The starting design is an antibody Fv that sits against a largely helical, arginine-rich patch of a bacterial HTH crp-type domain-containing protein.

Target: MLLDFSALMSQKTLTCPCRMQVTANLMQDMAQQLLFFNTKVRILAQKRLRDRLKIYLQTLTPDEKDCYSLPYTRTELADFLCVDRSALSRELCRMRDEGILDFSGAKIHLLNPKFLYGWN

Starting design: VH: QVQLVQSGAEVKKPGASVKVSCKASGYTLAYHYMHWVRQAPGQGLEWMGYISLYEDIIKYNEKFRGKATMTSDTSASTAYMELSSLRSDDTAVYYCAREDPYYQSLDYWGQGTTVTVSS VL: DIVMTQSPSTLSASVGDRVTITCKASQDIDTYVAWYQQKPGKAPKLLISDATKLASGVPSRFSGSGSGTEFTLTISSLQPDDFATYFCQQIHGSPRTFGQGTKLEIK

The predicted pose of the binder on its target:
Amino acid sequence: MLLDFSALMSQKTLTCPCRMQVTANLMQDMAQQLLFFNTKVRILAQKRLRDRLKIYLQTLTPDEKDCYSLPYTRTELADFLCVDRSALSRELCRMRDEGILDFSGAKIHLLNPKFLYGWN
Amino acid sequence: QVQLVQSGAEVKKPGASVKVSCKASGYTLAYHYMHWVRQAPGQGLEWMGYISLYEDIIKYNEKFRGKATMTSDTSASTAYMELSSLRSDDTAVYYCAREDPYYQSLDYWGQGTTVTVSS
Amino acid sequence: DIVMTQSPSTLSASVGDRVTITCKASQDIDTYVAWYQQKPGKAPKLLISDATKLASGVPSRFSGSGSGTEFTLTISSLQPDDFATYFCQQIHGSPRTFGQGTKLEIK
Repeated sequence: MLLDFSALMSQKTLTCPCRMQVTANLMQDMAQQLLFFNTKVRILAQKRLRDRLKIYLQTLTPDEKDCYSLPYTRTELADFLCVDRSALSRELCRMRDEGILDFSGAKIHLLNPKFLYGWN
Repeated sequence: QVQLVQSGAEVKKPGASVKVSCKASGYTLAYHYMHWVRQAPGQGLEWMGYISLYEDIIKYNEKFRGKATMTSDTSASTAYMELSSLRSDDTAVYYCAREDPYYQSLDYWGQGTTVTVSS
Repeated sequence: DIVMTQSPSTLSASVGDRVTITCKASQDIDTYVAWYQQKPGKAPKLLISDATKLASGVPSRFSGSGSGTEFTLTISSLQPDDFATYFCQQIHGSPRTFGQGTKLEIK
């Protein structure tokens, strides 16, 4: 990679296009951090673990209809939701028994879409 | 302090129904699952199901589906269980019990209601 | 249904003895077990949650252990007040089945 040192020292080469791209990257990064923080605040405002999980799942794009591959281990998801792993797993078991969802490892299959998209 | 007070003992004939009440105090009934557990004379404990008003869910042990009907009245802070078409083998003590939302264990129990079915 | 099998069905012991009651599950239930004590004519009382977590107000001589399919309740030094029937309950699935009970009799 050859760099023209004179062009790099010129403010025209470090001009509007480069500054605009850095600014756009910073604005996008700040927007992503605000969305993450807003989601986290909404989750922590919920008293019930099931409601925390609902908000989290609403932020994901499913792999297939009603199927989600989570980017977290069970332990990491529990940490994200600010609960113990055992408490999260117990709640998932109850939700499976109630026909709301099924799960295997990092995969969740939503069996009752009203849980996420229901007419409240 | 959490307290569950159940209705008094009942003696019924076969074919009748009975409705057992469980009045909760010291917490908000709507925010906790309420379980029902029975114990036949000299026998162990048998889980009958639970009701949650907040989740709008009733889950029955399939053994008791059609026999037991669980309801709740939030304004009276009272849970109910009705047993229909009583038979002699429905003779038991029936308990209500509150679920600990974190562990899902039954942390507070009513004193029990004895239902006796005899001809 | 998940079957919970307790052993022994009846246990005789003396004050001061160390007592162990076992509960076996018909499948892996992680740590999702509770233990209850029931005295004659009384409602059950919660002793242990999540296989090992002592409930509020329960004496420290009670302890629980296990995971997967085998669980134990231990009383380290038996007291006269411990005469009762003990039940395990699985919380992993529906129906939330109990063990058949262990009657602890004091010699």

Residues are numbered sequentially along each chain, not by an antibody scheme. The first two heavy-chain CDR loops face target Arg48, Arg50 and Glu98, while CDR-H3 reaches Asp84, Arg90 and Arg94. The light chain meets the target between Arg85 and Asp97. All structures and binding effects described here are computed, not measured in an experiment.

What does heavy Y102L do in CDR-H3? Computed binding goes down. The tyrosine lies against target Asp84 and Ala87 and hydrogen-bonds to Asp84, while its backbone bonds to Arg90. Leucine lacks both ring and hydroxyl, which may explain the loss, though this variant cannot be placed reliably. The starting design stands.

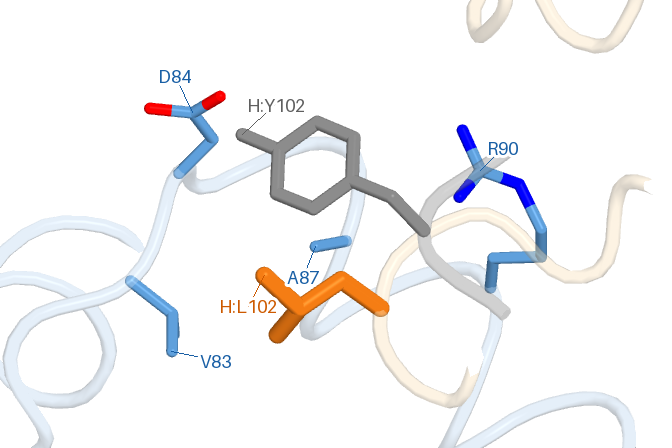
Heavy Y102L is shown with the old side chain in gray, the new one in orange and target Val83, Asp84, Ala87 and Arg90 in blue. Each close-up shows one of several predicted models, with close polar atoms joined by dashes; the description keeps to bonds found in a majority of the models.

How does a larger ring fare in CDR-H2, with heavy Y50W? It is expected to hurt, so tyrosine stays. Heavy Tyr50 rests against target Glu98 and hydrogen-bonds to it. The variant has no dependable pose, but a bulkier ring without a hydroxyl plausibly disturbs that pairing.

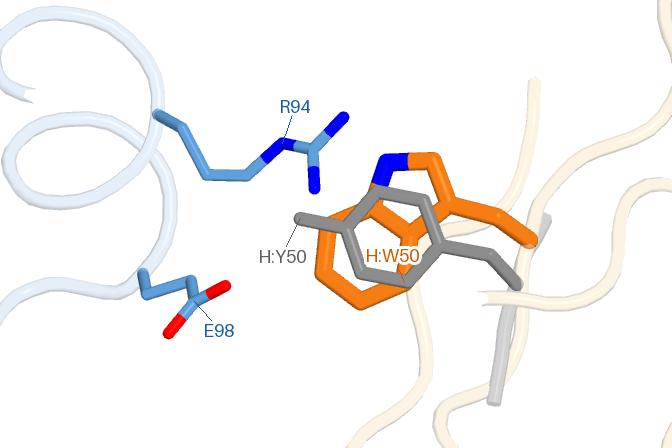
Heavy Y50W is shown with target Arg94 and Glu98.

What if an acid is shortened, as in heavy E99D? Computed binding falls sharply, and the mutation is dropped. Heavy Glu99, in CDR-H3, forms a salt bridge with target Arg94. Aspartate keeps the charge but is one carbon shorter, so reach may be critical here. The variant's pose is too uncertain to confirm this.

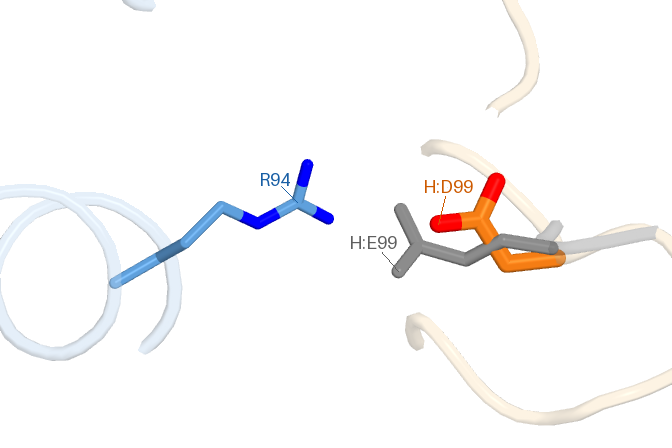
Heavy E99D is laid onto the earlier design's pose beside target Arg94.

What follows from placing an acid in CDR-H1, with heavy Y31D? Computed binding goes up, making this the best design so far. The tyrosine has no consistent contact with the target, whereas aspartate forms a salt bridge with target Arg48. Heavy Glu55 gives up its own bridge to that arginine and now lies near the like-charged target Asp51. Meanwhile, heavy Tyr54 and Tyr102 gain contact with target Asp51 and Val83, respectively. Engaging an idle position seems to outweigh the costs.

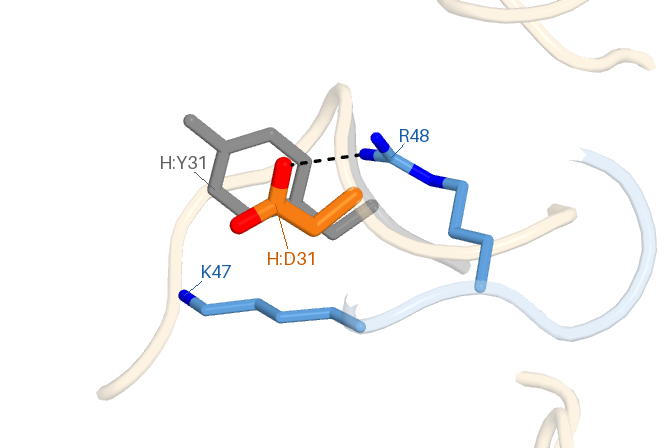
Heavy Y31D is shown with target Lys47 and Arg48.

With heavy Asp31 in place, how does light H92M fare in CDR-L3? It is expected to help and is carried forward. Histidine and methionine both only graze target Cys93 and Asp97, so their own contacts do not explain the gain. Elsewhere, light Ile91 settles against target Arg90, and heavy Tyr33 against target Glu98. The flexible methionine may let other residues fit better.

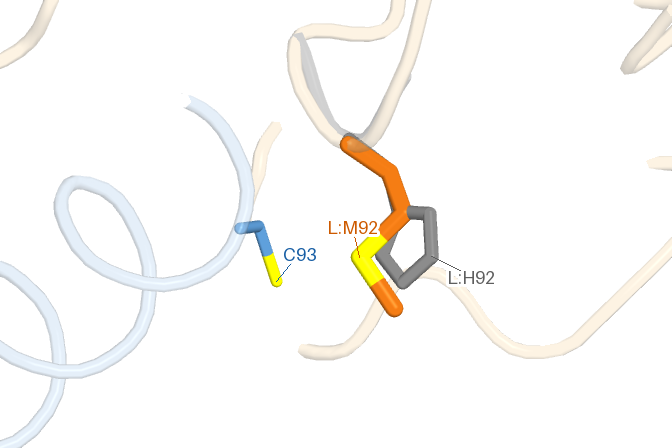
Light H92M is shown with target Cys93.

What happens when light D50N removes a charge from CDR-L2? Computed binding drops below that of the best design so far. Aspartate makes a salt bridge with target Arg90 and a hydrogen bond with Ser86, while asparagine manages only a hydrogen bond to Arg90. Some packing elsewhere also disappears. A neutral amide is probably a poorer partner for this arginine, and the acid stays.

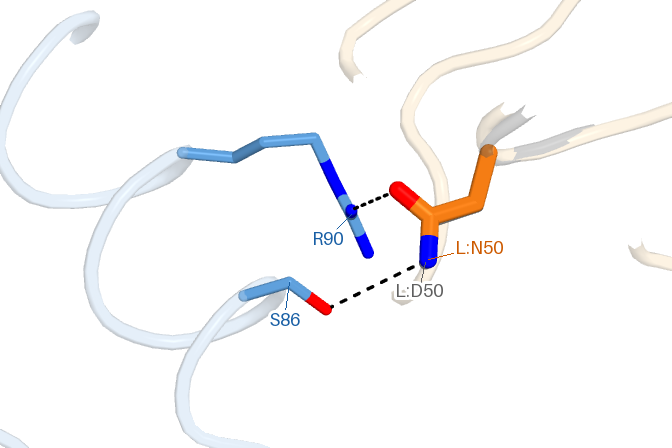
Light D50N is shown with target Ser86 and Arg90.

How does a polar ring do in CDR-H2, with heavy I57H? This mutation is expected to hurt and is set aside. Both side chains lean on target Glu98, but with histidine present, heavy Tyr33 and Tyr50 stop doing so. The rigid ring may unsettle its neighbours, although other contacts are gained and the cause is unclear.

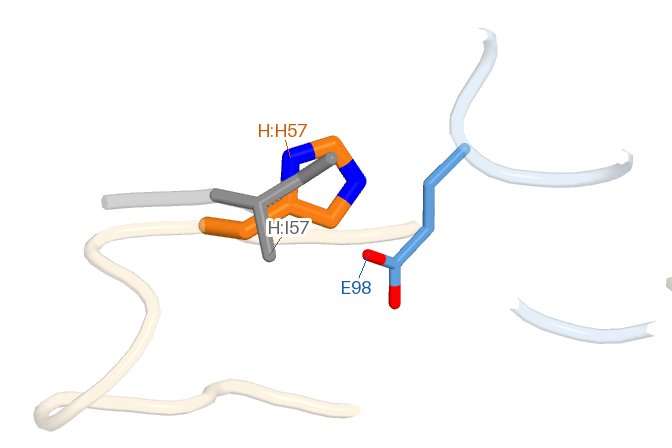
Heavy I57H is shown with target Glu98.

What about another acid in that loop, heavy Y54E? Computed binding goes down, so tyrosine remains. Heavy Tyr54 lies against target Arg48, and glutamate keeps that contact while adding a salt bridge. Heavy Glu55 also bridges to Arg48, but heavy Asp31 loses its bridge, and heavy Tyr50 loses packing against target Arg94 and Glu98. The acids may be competing for one arginine.

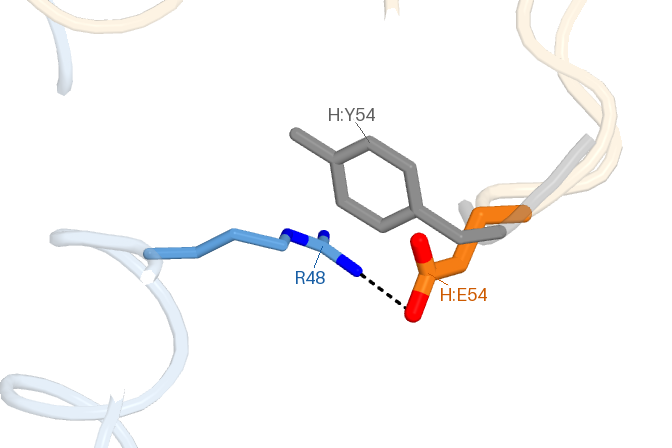
Heavy Y54E is shown with target Arg48.

What comes of trading a charge for a ring in CDR-L3, with light R96W? The swap is expected to hurt and is not kept. Light Arg96 sits near target Arg94, an apparently repulsive pairing, and tryptophan instead rests against that residue. Heavy Tyr50 loses its packing against target Glu98, but the contacts do not clearly account for the result.

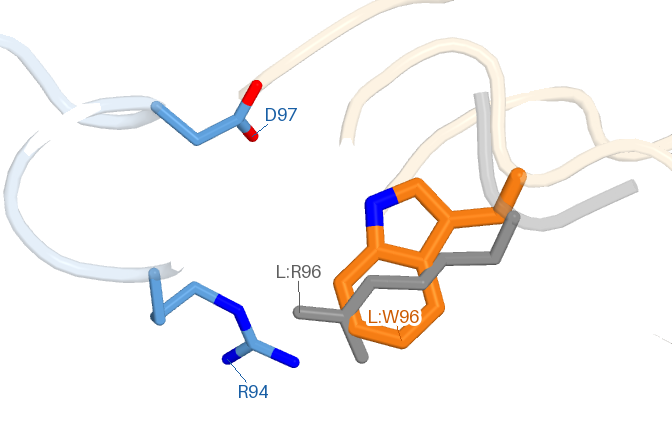
Light R96W is shown with target Arg94 and Asp97.

How does light Y32M affect the design at CDR-L1? Computed binding rises, and the mutation joins the best design so far. Tyrosine covers target Ser86, Ser89 and Arg90, whereas methionine covers Ser89, Arg90 and Cys93. Light Met92 now also closes on that cysteine. A small nonpolar cluster may be the benefit, even though heavy Tyr33 and Tyr50 lose packing against target Glu98.

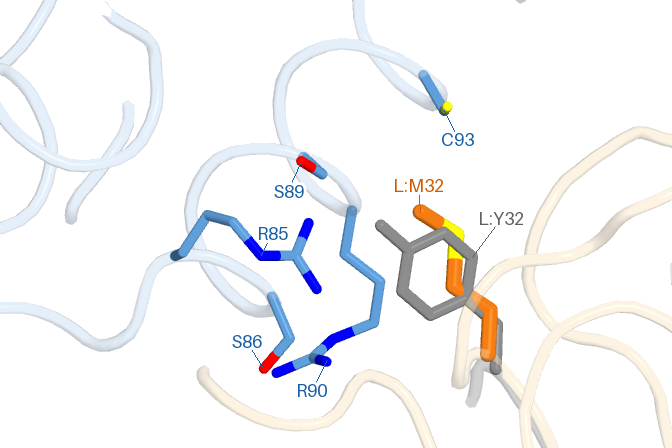
Light Y32M is shown with target Arg85, Ser86, Ser89, Arg90 and Cys93.

What does the same substitution do in CDR-H3, as heavy Y103M? Computed binding is about the same, and tyrosine is retained. Either residue hydrogen-bonds to target Arg90 through its backbone, which probably explains why the side-chain swap matters little.

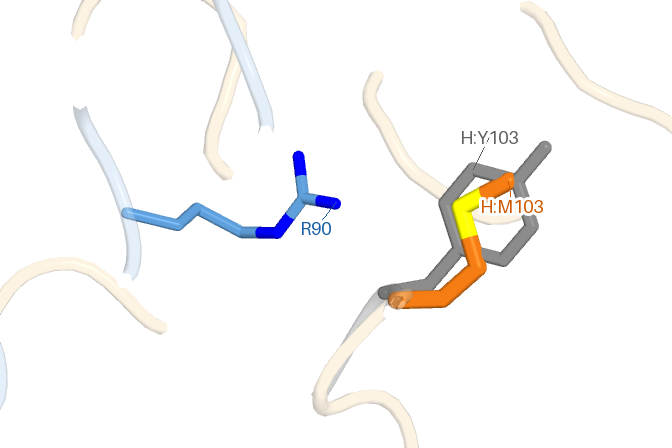
Heavy Y103M is shown with target Arg90.

What if a CDR-L3 glycine acquires a side chain, through light G93N? This round leaves computed binding essentially level, so glycine stays. Glycine just brushes target Asp97, and asparagine is similarly marginal against target Arg96 and Asp97. New hydrogen bonds from heavy Tyr33 and Gln104 to target Arg94 bring no evident advantage.

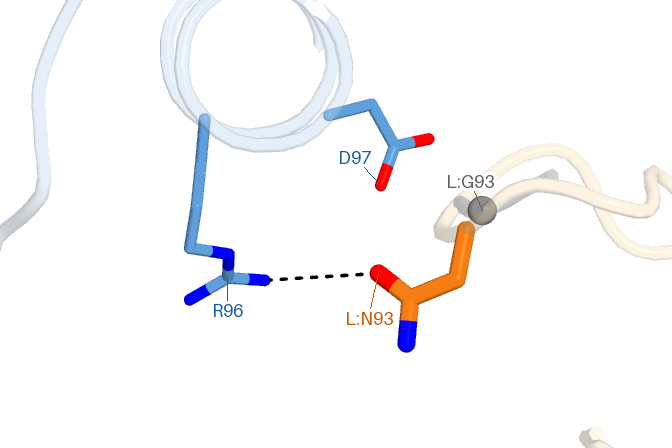
Light G93N is shown with target Arg96 and Asp97.

How does a positive charge fare in CDR-H2, with heavy I57K? It is expected to make little difference and is not adopted. Lysine preserves isoleucine's contact with target Glu98 and adds a hydrogen bond to that residue's backbone. Its flexible chain may fit where histidine's ring does less well, with the cost of shedding water perhaps offsetting the new bond.

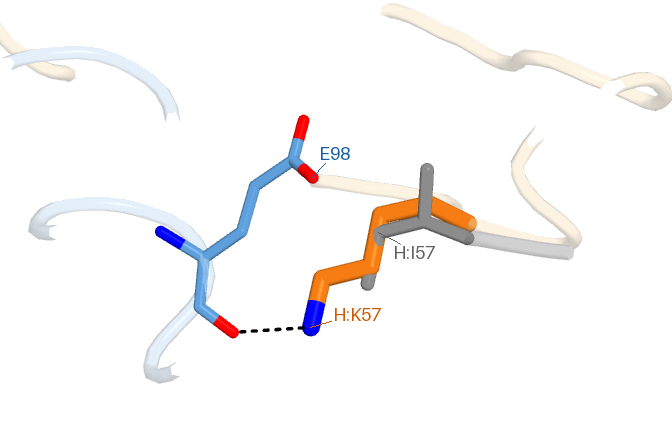
Heavy I57K is shown with target Glu98.

What does an aromatic residue do in CDR-L3, with light G93Y? Computed binding hardly moves, and glycine again stays. Where glycine skims target Asp97, tyrosine lies against target Arg96, which also gains a hydrogen bond from the backbone of light Met92. However, heavy Gln104 loses its bond to target Glu91, so gains and losses may cancel.

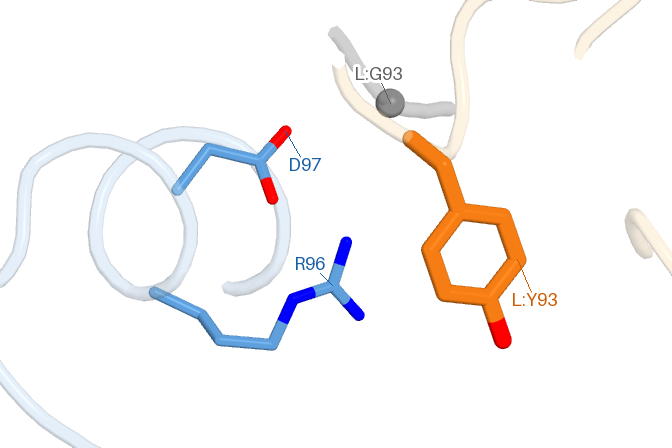
Light G93Y is shown with target Arg96 and Asp97.

The best design overall carries heavy Y31D + light H92M + light Y32M, and its predicted binding is far better than that of the starting design.

Final design: VH: QVQLVQSGAEVKKPGASVKVSCKASGYTLADHYMHWVRQAPGQGLEWMGYISLYEDIIKYNEKFRGKATMTSDTSASTAYMELSSLRSDDTAVYYCAREDPYYQSLDYWGQGTTVTVSS VL: DIVMTQSPSTLSASVGDRVTITCKASQDIDTMVAWYQQKPGKAPKLLISDATKLASGVPSRFSGSGSGTEFTLTISSLQPDDFATYFCQQIMGSPRTFGQGTKLEIK

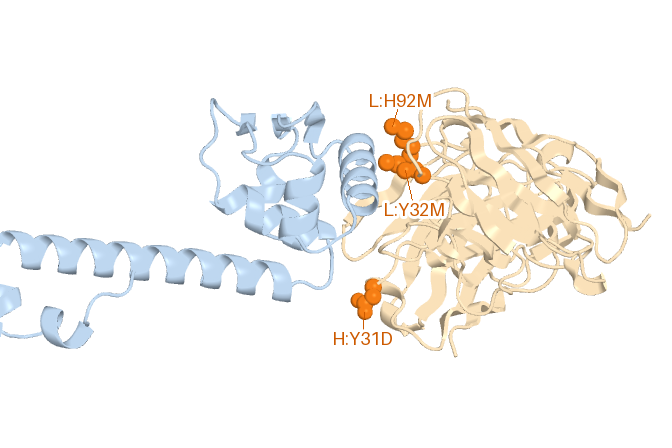
The final complex is shown with the target in pale blue, the binder in pale orange and the side chains that differ from the start as orange spheres.

For this target, the predictions favor well-placed acids facing its arginines: heavy Asp31 at Arg48, heavy Glu55 at Arg50, heavy Glu99 at Arg94, light Asp30 at Arg85 and light Asp50 at Arg90. Glutamate's length appears especially important at heavy 99, and the charge seems to matter at light 50. They also favor tyrosines at heavy 50, 54 and 102, against target Glu98, Arg48 and Asp84 respectively, and flexible, nonpolar methionines at light 32 and 92 around target Cys93.

Heavy 103 and light 93 tolerate the mutations tried, and heavy 57 accepts isoleucine or lysine more readily than histidine. The predictions argue against shortening heavy Glu99, neutralizing light Asp50, crowding another acid around target Arg48, putting tryptophan at heavy 50 or light 96, and reducing heavy Tyr102 to leucine.